Side-chain replacements in a minibinder against malonyl CoA-acyl carrier protein transacylase

The target is malonyl CoA-acyl carrier protein transacylase from Pseudomonadota, the enzyme that loads malonyl groups onto acyl carrier protein for fatty acid synthesis. The site is a patch of largely nonpolar strand residues, bordered by loops and helices that carry polar and charged side chains.

Target sequence: MQAMIFPGQGAQKAGMGGELFDLPDYAAIEAQADALLGYSLRDACQDAHKLADTRYTQPCLYMVNALHGLRALREGAAPAFLAGHSLGEYNALHAAGAFDLMTGLRLVQRRGELMAQASGGAMAAVLGLEAGRIIELMMANGLDAVDIGNYNAPTQTVVSGPRDEIERALPLFEAAGAGACVRLAVSGAFHSRMMHEAARAYAGFLDGFAFSPLRLPVMSNVTGTFYPAQAPSAVIASLLVRQIVRPVLWVKCVQGLLRSGATSFVEAGPGNVLTRLVAQIRAAAPADERAAVT

The binder is a helical miniprotein of 81 residues, starting from this sequence: MEEIRRALRRDLRHVIAAHFYLARDQGNNEVLDGNLSPENPIAREMLEQAEDVIDEHPEVSREEARRMQRQVERQVQRLFE

Computed backbone of the complex, before any changes:
């Protein structure tokens, strides 16, 4: 069975979308999308400066991912499962029928606006250490204000928190044997307690929306499991609010897809970042799970 | 001298890892496969910053510094395989 997966922030690049913007599906909505956003989405996708700003990143990547997904479906993709990484979960929910394309664009526009308002935060990828070790080091060194932002692969974990705490943490991880620590080019500590105000405001915004039942299984980044069958609108809204302040459980999402029978993955978005993370997760899986997937 | 070499290796690792991470995010397989041509914008910027790091440690010969840089490049590349 096939899973379709949608990348999150980090995958954007100048030139993304390209010929996808010429699809009839986009031509039908381009004027509406630009009016909603207050700028040309097509032009923003060519502007590396704007794409570094989460206010532009989220709407632009959401739409480019959606167009990648639509083209894949028309070319014969037949996903049995859907998942997205952070922002990309909105693409998975749209593909499952929770909301239409333009509604999703409104959702991620507001999400990006609210998340951009936080200040004083930082994020860093820790490569070559397991998450359990990272957590032990944080506890042992009084780094109580630092959260795990992402569990991306068995030896790739993103930490998120106050800038001075993140900067203090990285040498400790390096001394403990991290192969590298990479400071991420982001304006805030996404997926941490520092997003509390963004999450609160977003909850108020979501009160104005009703989400439809999912037509396909979707993985929740918050739980690392599928959304409940026939999930009520309030459950979908609650999980999207919580996602802003909680870790992205990507390893657990991918493991859940594999245990449910996913044998192939289609990445709907720019680049192949999730495909590479899936490969690392598969390589670390128990032998019986590795043998079931070729 | 050992402190100086350790600092050079650390500084090279920071530059190289940041650019491999960016290459992974942007789907730049040339860089991820270790093809570090100056024609590739990510590789060019990485090589320029690595040169700046080497220039900041003149106590280490250029031959030794370039050898260390290649070692670090291979080490970092493995993190993305």
């Amino acid at each position: 069975m096939q899973a379709m997966i949608f990348p999150g922030q980090g995958a954007q690049k100048a030139g993304m979308g390209g010929e996808l913007f010429d699809l009839p599906d986009y031509a039908a909505i381009e004027a509406q999308a630009d009016a909603l956003l207050g700028y040309s989405l097509r032009d923003a996708c060519q502007d590396a400066h704007k794409l570094a700003d989460t206010r532009y990143t989220q709407p632009c990547l959401y739409m480019v991912n959606a167009l990648h997904g639509l083209r894949a479906l028309r070319e014969g993709a037949a996903p049995a499962f859907l998942a997205g990484h952070s922002l990309g979960e909105y693409n998975a929910l749209h593909a499952a029928g929770a909301f239409d394309l333009m509604t999703g664009l409104r959702l991620v526009q507001r999400r990006g606006e609210l998340m951009a308002q936080a200040s004083g935060g930082a994020m860093a990828a820790v490569l070559g250490l397991e998450a359990g070790r990272i957590i032990e080091l944080m506890m042992a060194n009084g780094l109580d204000a630092v959260d795990i932002g992402n569990y991306n692969a068995p030896t790739q974990t993103v930490v998120s928190g106050p800038r001075d705490e993140i900067e203090r943490a990285l040498p400790l991880f390096e001394a403990a044997g991290a192969g590298a620590c990479v400071r991420l080019a982001v304006s805030g500590a996404f997926h941490s307690r520092m997003m509390h105000e963004a999450a609160r405001a977003y909850a108020g915004f979501l009160d104005g929306f009703a989400f439809s039942p999912l037509r396909l299984p979707v993985m929740s980044n918050v739980t690392g499991t599928f959304y409940p069958a026939q999930a009520p609108s309030a459950v979908i809204a609650s999980l999207l609010v919580r996602q802003i302040v909680r870790p992205v459980l990507w390893v657990k999402c991918v493991q859940g897809l594999l245990r449910s029978g996913a044998t192939s993955f289609v990445e709907a978005g720019p680049g192949n970042v999730l495909t590479r993370l899936v490969a690392q997760i598969r390589a670390a899986a128990p032998a019986d799970e590795r043998a079931a997937v070729t | 001298m050992e402190e100086i070499r350790r600092a050079l290796r650390r500084d090279l690792r920071h530059v190289i890892a940041a650019h491999f991470y960016l290459a992974r995010d942007q789907g730049n397989n040339e860089v991820l496969d270790g093809n570090l041509s100056p024609e590739n914008p990510i590789a060019r910027e990485m090589l320029e910053q690595a040169e700046d790091v080497i220039d900041e440690h003149p106590e280490v010969s250029r031959e030794e510094a370039r050898r260390m840089q290649r070692q670090v490049e291979r080490q970092v590349q493995r993190l993305f395989e």

All structures and outcomes here come from computed predictions, and none from measurement. Each round makes one replacement in the parent, meaning the best design so far.

Q: What happens when binder helix 1 receives Asp25Gln?

A: The variant performs about level with the parent in silico. Aspartate and glutamine both rest against Gly10 in a target loop, so removing the charge and lengthening the side chain brings no new partner. Elsewhere, binder Arg24 gains contact with target Arg276, while binder Leu79 loses contact with target Leu127. The parent keeps Asp25.

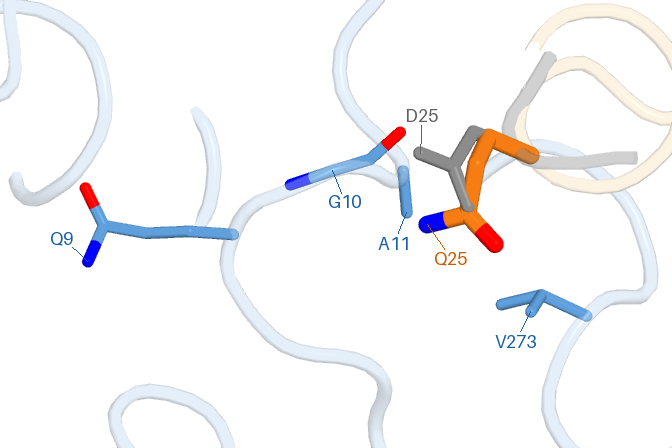
Asp25Gln is shown with the old side chain in gray, the new one in orange, and target Gln9, Gly10, Ala11 and Val273 in blue. Only one of the repeated predictions is pictured each time, with dashes for its possible hydrogen bonds; the text counts only contacts that most of the models share.

Q: How does Leu79Phe, in binder helix 4, compare with the parent?

A: It underperforms by a wide margin in silico. The leucine lies against target Leu127 and Gly179, whereas the phenylalanine variant cannot be placed reliably on the target. Both side chains are hydrophobic, so the likely difficulty is shape: a larger, rigid ring may not fit where leucine does. Leu79 stays.

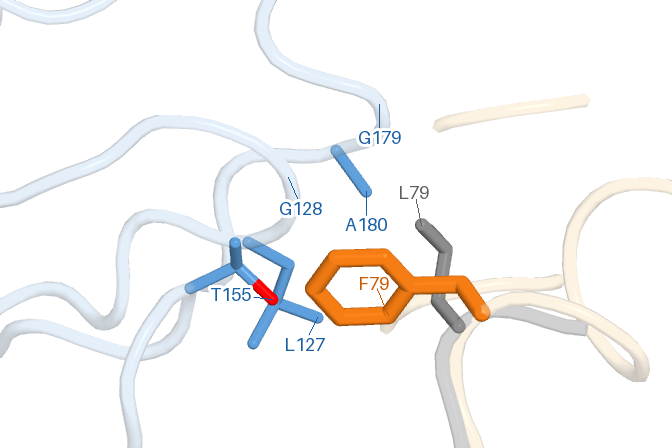
Leu79Phe is laid onto the parent's pose, near target Leu127, Gly128, Thr155, Gly179 and Ala180.

Q: And the opposite exchange next door, Phe80Leu?

A: In silico, this variant greatly underperforms the parent. Binder Phe80 leans on target Leu127, and with leucine there the prediction finds no convincing arrangement of the complex. This particular parent may depend on the ring's broad nonpolar surface to stay seated, and it keeps Phe80.

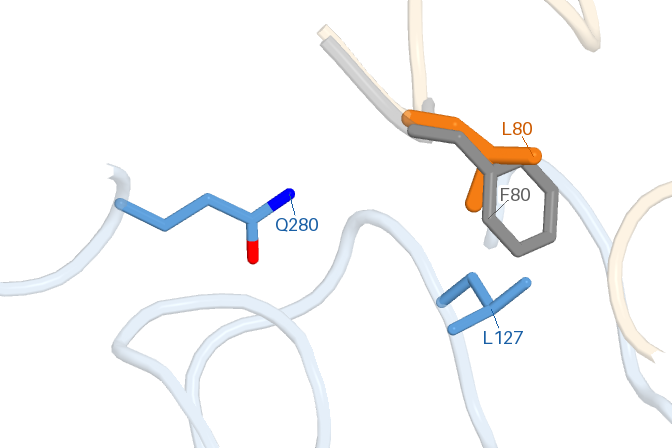
Phe80Leu is laid onto the parent's pose, beside target Leu127 and Gln280.

Q: What does Tyr21Ile do in binder helix 1?

A: It underperforms heavily in silico. The tyrosine spreads over a hydrophobic patch made by target Ala125, Val182 and Leu184, and the isoleucine variant has no dependable modelled position. Isoleucine is shorter and branches close to the backbone, so it probably cannot cover the same surface. Tyr21 is retained.

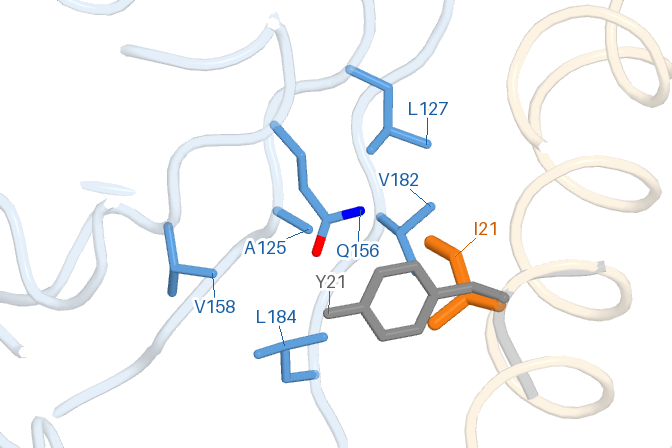
Tyr21Ile is overlaid on the parent's pose, among target residues including Ala125, Val182 and Leu184.

Q: Back at binder position 25, how does Asp25Met fare?

A: The variant underperforms the parent severely in silico. Aspartate sits against target Gly10, but with methionine the placement of the binder becomes uncertain. Since the similarly long glutamine is tolerated, neither length nor loss of charge is a good explanation. The position more plausibly prefers a polar tip beside the target loop. The parent is unchanged.

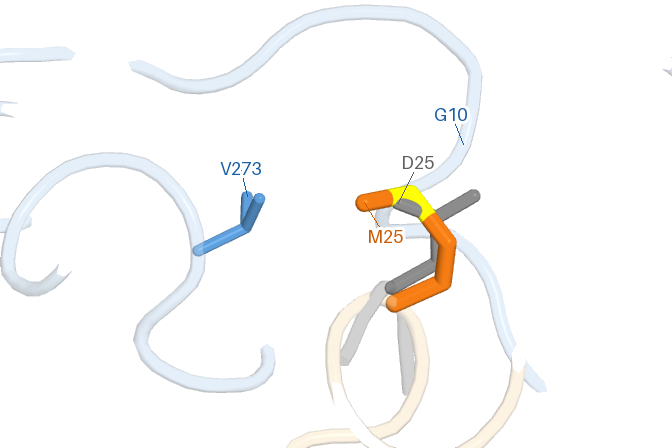
Asp25Met is shown with target Gly10 and Val273.

Q: What follows from His14Tyr, also in helix 1?

A: This design falls far behind the parent in silico. Binder His14 forms a hydrogen bond with target Glu174, and the variant yields no trustworthy complex to compare. Tyrosine can also donate a hydrogen bond, but its hydroxyl lies farther out on a larger ring, which may be hard to accommodate. His14 remains.

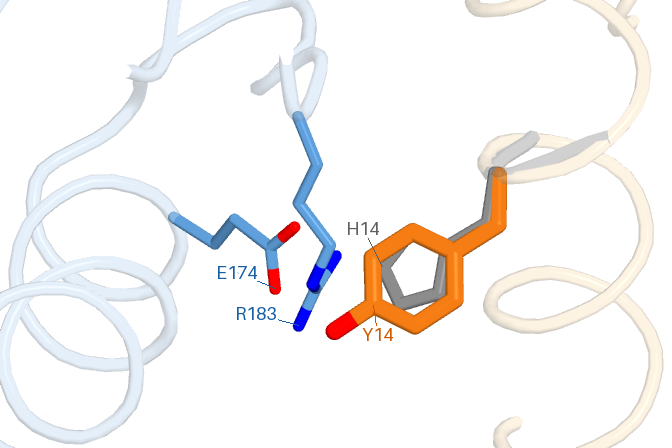
His14Tyr is overlaid on the parent's pose, next to target Glu174 and Arg183.

Q: How does the design respond to Arg24Ala in helix 1?

A: It outperforms the parent in silico. The arginine makes a hydrogen bond to target Gln156 and lies against Val273, while alanine only grazes target Asn272 and Val273. Those lost contacts do not explain the gain. One possibility is that a long, positively charged side chain near target Arg276 costs more than its hydrogen bond returns. Arg24Ala is carried forward.

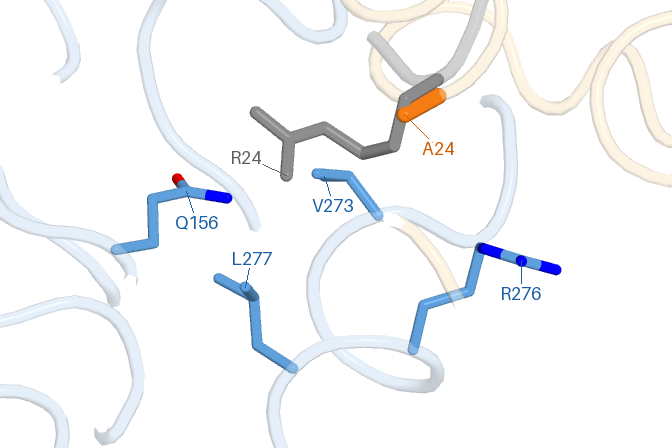
Arg24Ala is shown with target Gln156, Val273, Arg276 and Leu277.

Q: What about Arg6Lys, near the beginning of helix 1?

A: The computed result is essentially unchanged. Neither side chain keeps a lasting contact with the target, and both are positively charged and comfortable in a helix, so the interface probably has little to respond to. The parent keeps Arg6.

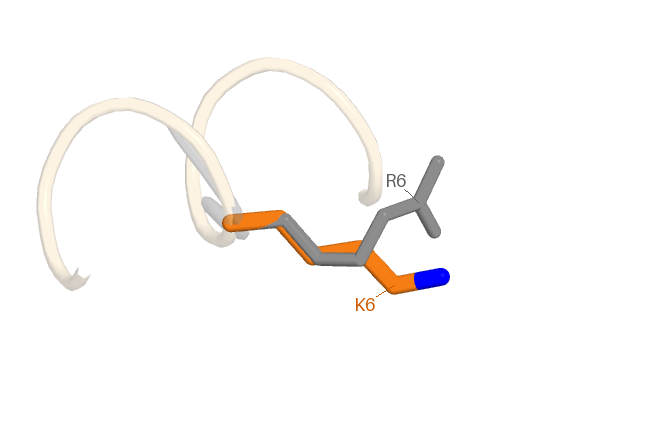
Arg6Lys is shown with no target residue near enough to be drawn.

Q: What does Phe80Leu do in the parent that carries Ala24?

A: Here it roughly matches the parent in silico. Leucine touches target Leu127 as phenylalanine does, and binder Tyr21 gains a contact with Leu127 and a hydrogen bond to target Gln156.

The same replacement is very costly with Arg24 present, and the two parents differ only at that position. Perhaps removing the arginine lets the interface adjust to a smaller side chain, in part by freeing Gln156 for the tyrosine. With no clear advantage to leucine, Phe80 stays.

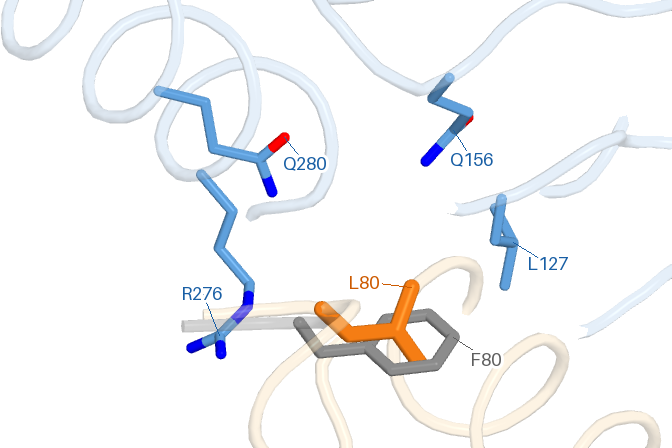
Phe80Leu is shown with target Leu127, Gln156, Arg276 and Gln280.

Q: Where does Arg13Leu, in helix 1, leave the design?

A: It underperforms sharply in silico. Binder Arg13 only brushes target Gly179, yet the leucine variant has no well-defined place on the target. So slight a contact does not account for the loss, though the position may need a charged or water-friendly side chain at the edge of the interface. Arg13 is kept.

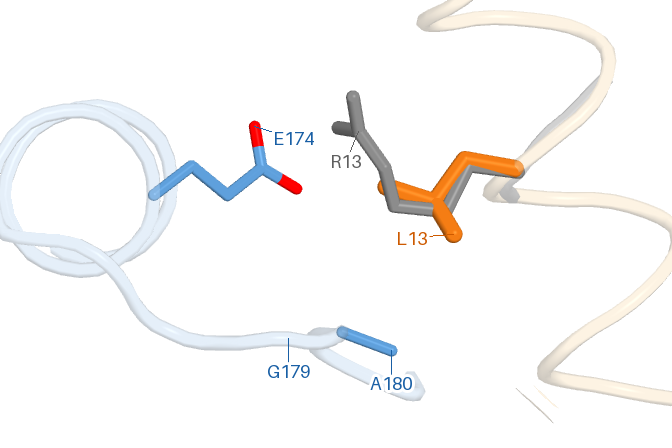
Arg13Leu is laid onto the parent's pose, near target Glu174, Gly179 and Ala180.

Q: And Arg13Lys at the same position?

A: Variant and parent come out about even in silico. Where arginine makes only glancing contact, lysine donates a hydrogen bond to the backbone of target Gly179 and rests against Ala180. These added contacts bring no clear benefit. Taken with the leucine result, this suggests that a long, positive side chain matters more than its exact contacts. The parent retains arginine.

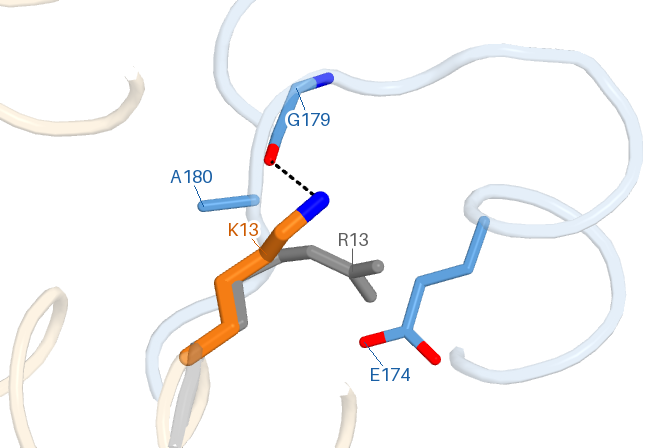
Arg13Lys is shown with target Glu174, Gly179 and Ala180.

Q: Moving to binder helix 2, what is the effect of Asn29Asp?

A: The aspartate variant outperforms the parent in silico. Asn29, which hydrogen-bonds to target Arg276 in the starting design, bonds to target Asn272 in the current parent. Aspartate preserves the Asn272 bond and adds a salt bridge with Arg276. The two side chains have nearly the same shape, so the gain most likely comes from setting a negative charge beside a positive one. Asp29 joins Ala24 in the parent.

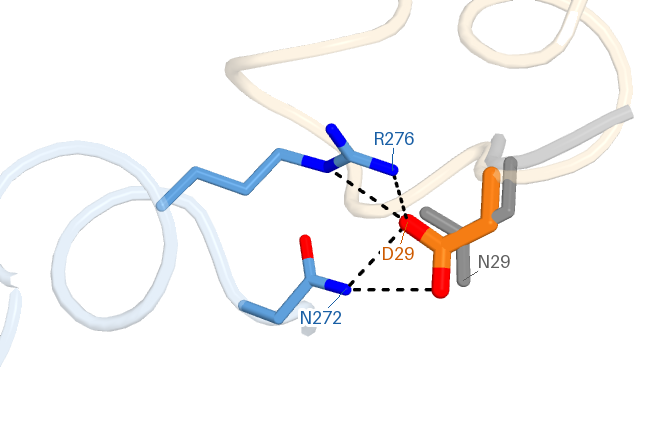
Asn29Asp is shown with target Asn272 and Arg276.

Q: How does His14Asn, in helix 1, compare?

A: It makes no appreciable difference in silico. The histidine's hydrogen bond to target Glu174 gives way to faint contact with target Glu174 and Cys181. That bond therefore appears dispensable in this parent, which suggests that the trouble with tyrosine lies in its bulk. His14 stays in place.

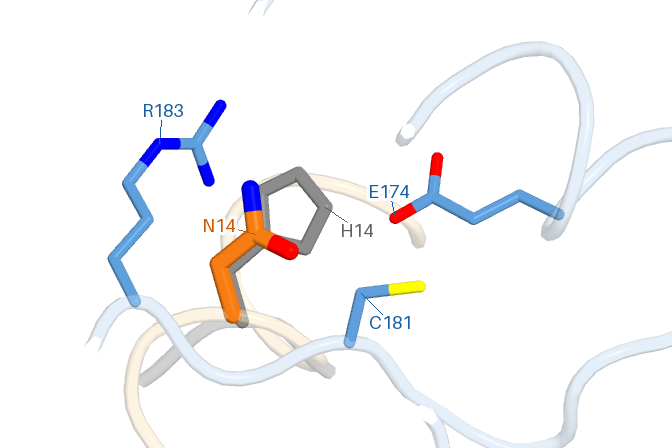
His14Asn is shown with target Glu174, Cys181 and Arg183.

Q: What happens with Ala24Phe in helix 1?

A: In silico, it outperforms the parent. Alanine scarcely reaches target Asn272 and Val273, whereas phenylalanine settles against Val273, Arg276 and Leu277 on a target helix. Valine, leucine and the hydrocarbon stem of arginine all suit an uncharged aromatic ring. There is evidently room for a large side chain, so the original arginine's drawback is more likely charge or flexibility than size. Phe24 is carried forward with Asp29.

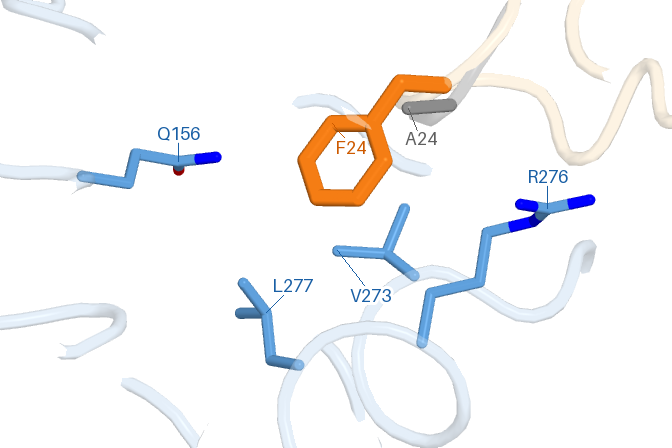
Ala24Phe is shown with target Gln156, Val273, Arg276 and Leu277.

Q: What does Asp25Gln do in the parent that carries Phe24 and Asp29?

A: This time it outperforms the parent in silico. Glutamine lies against target Gly10 just as aspartate does, but the neighbouring binder Phe24 now also reaches target Gln156. Glutamine may help the ring settle, or shedding a negative charge may matter more with Asp29 nearby. Either would fit its neutral result in the starting design, and these rounds do not separate the two. Gln25 is adopted.

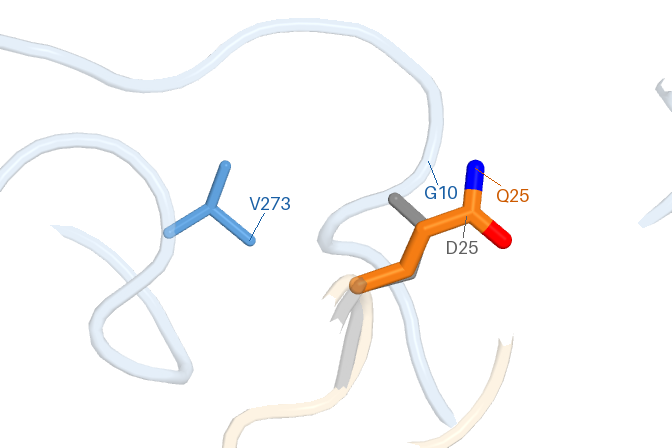
Asp25Gln is shown with target Gly10 and Val273.

The best design overall is Arg24Phe/Asp25Gln/Asn29Asp relative to the start. It outperforms the starting design by a large margin in silico, and its interface is predicted with confidence.

Final sequence: MEEIRRALRRDLRHVIAAHFYLAFQQGNDEVLDGNLSPENPIAREMLEQAEDVIDEHPEVSREEARRMQRQVERQVQRLFE

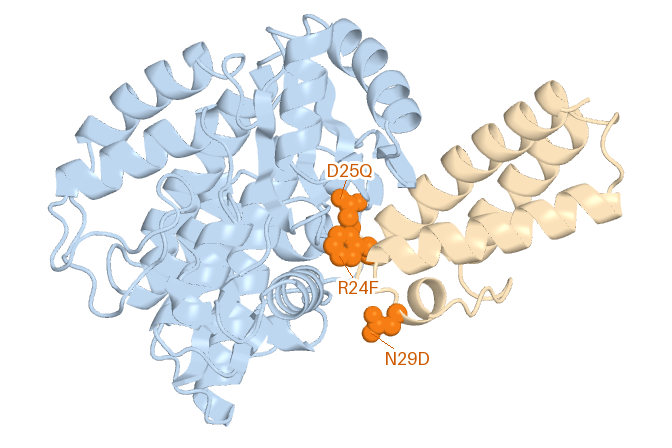
The whole final complex is shown with the target in pale blue, the binder in pale orange, and the changed side chains Phe24, Gln25 and Asp29 as orange spheres.

For this target, the predictions favor a hydrophobic centre supplied by binder helices 1 and 4. Aromatic Tyr21 covers target Ala125, Val182 and Leu184, and aromatic Phe24 meets target Gln156, Val273, Arg276 and Leu277. Binder Leu79 and Phe80 share target Leu127. Leucine is preferred at position 79, while phenylalanine is the safer choice at 80, where leucine is tolerated with Ala24 but not with Arg24.

Around that centre, they favor an acidic side chain at binder position 29 facing target Asn272 and Arg276, and a polar one at 25 beside target Gly10, preferably glutamine once Phe24 and Asp29 are present. Position 13 accepts arginine or lysine, and position 14 accepts histidine or asparagine. Binder Gln26, Leu32 and Glu81 contact target Lys13, Arg276 and Gln280 respectively, though their preferences are untested.

The predictions argue against isoleucine at binder position 21, arginine at 24, bulky rings at 14 and 79, and nonpolar side chains such as leucine at 13 or methionine at 25. They also favor judging each replacement in its own parent, because the same change can fare differently once other positions have changed.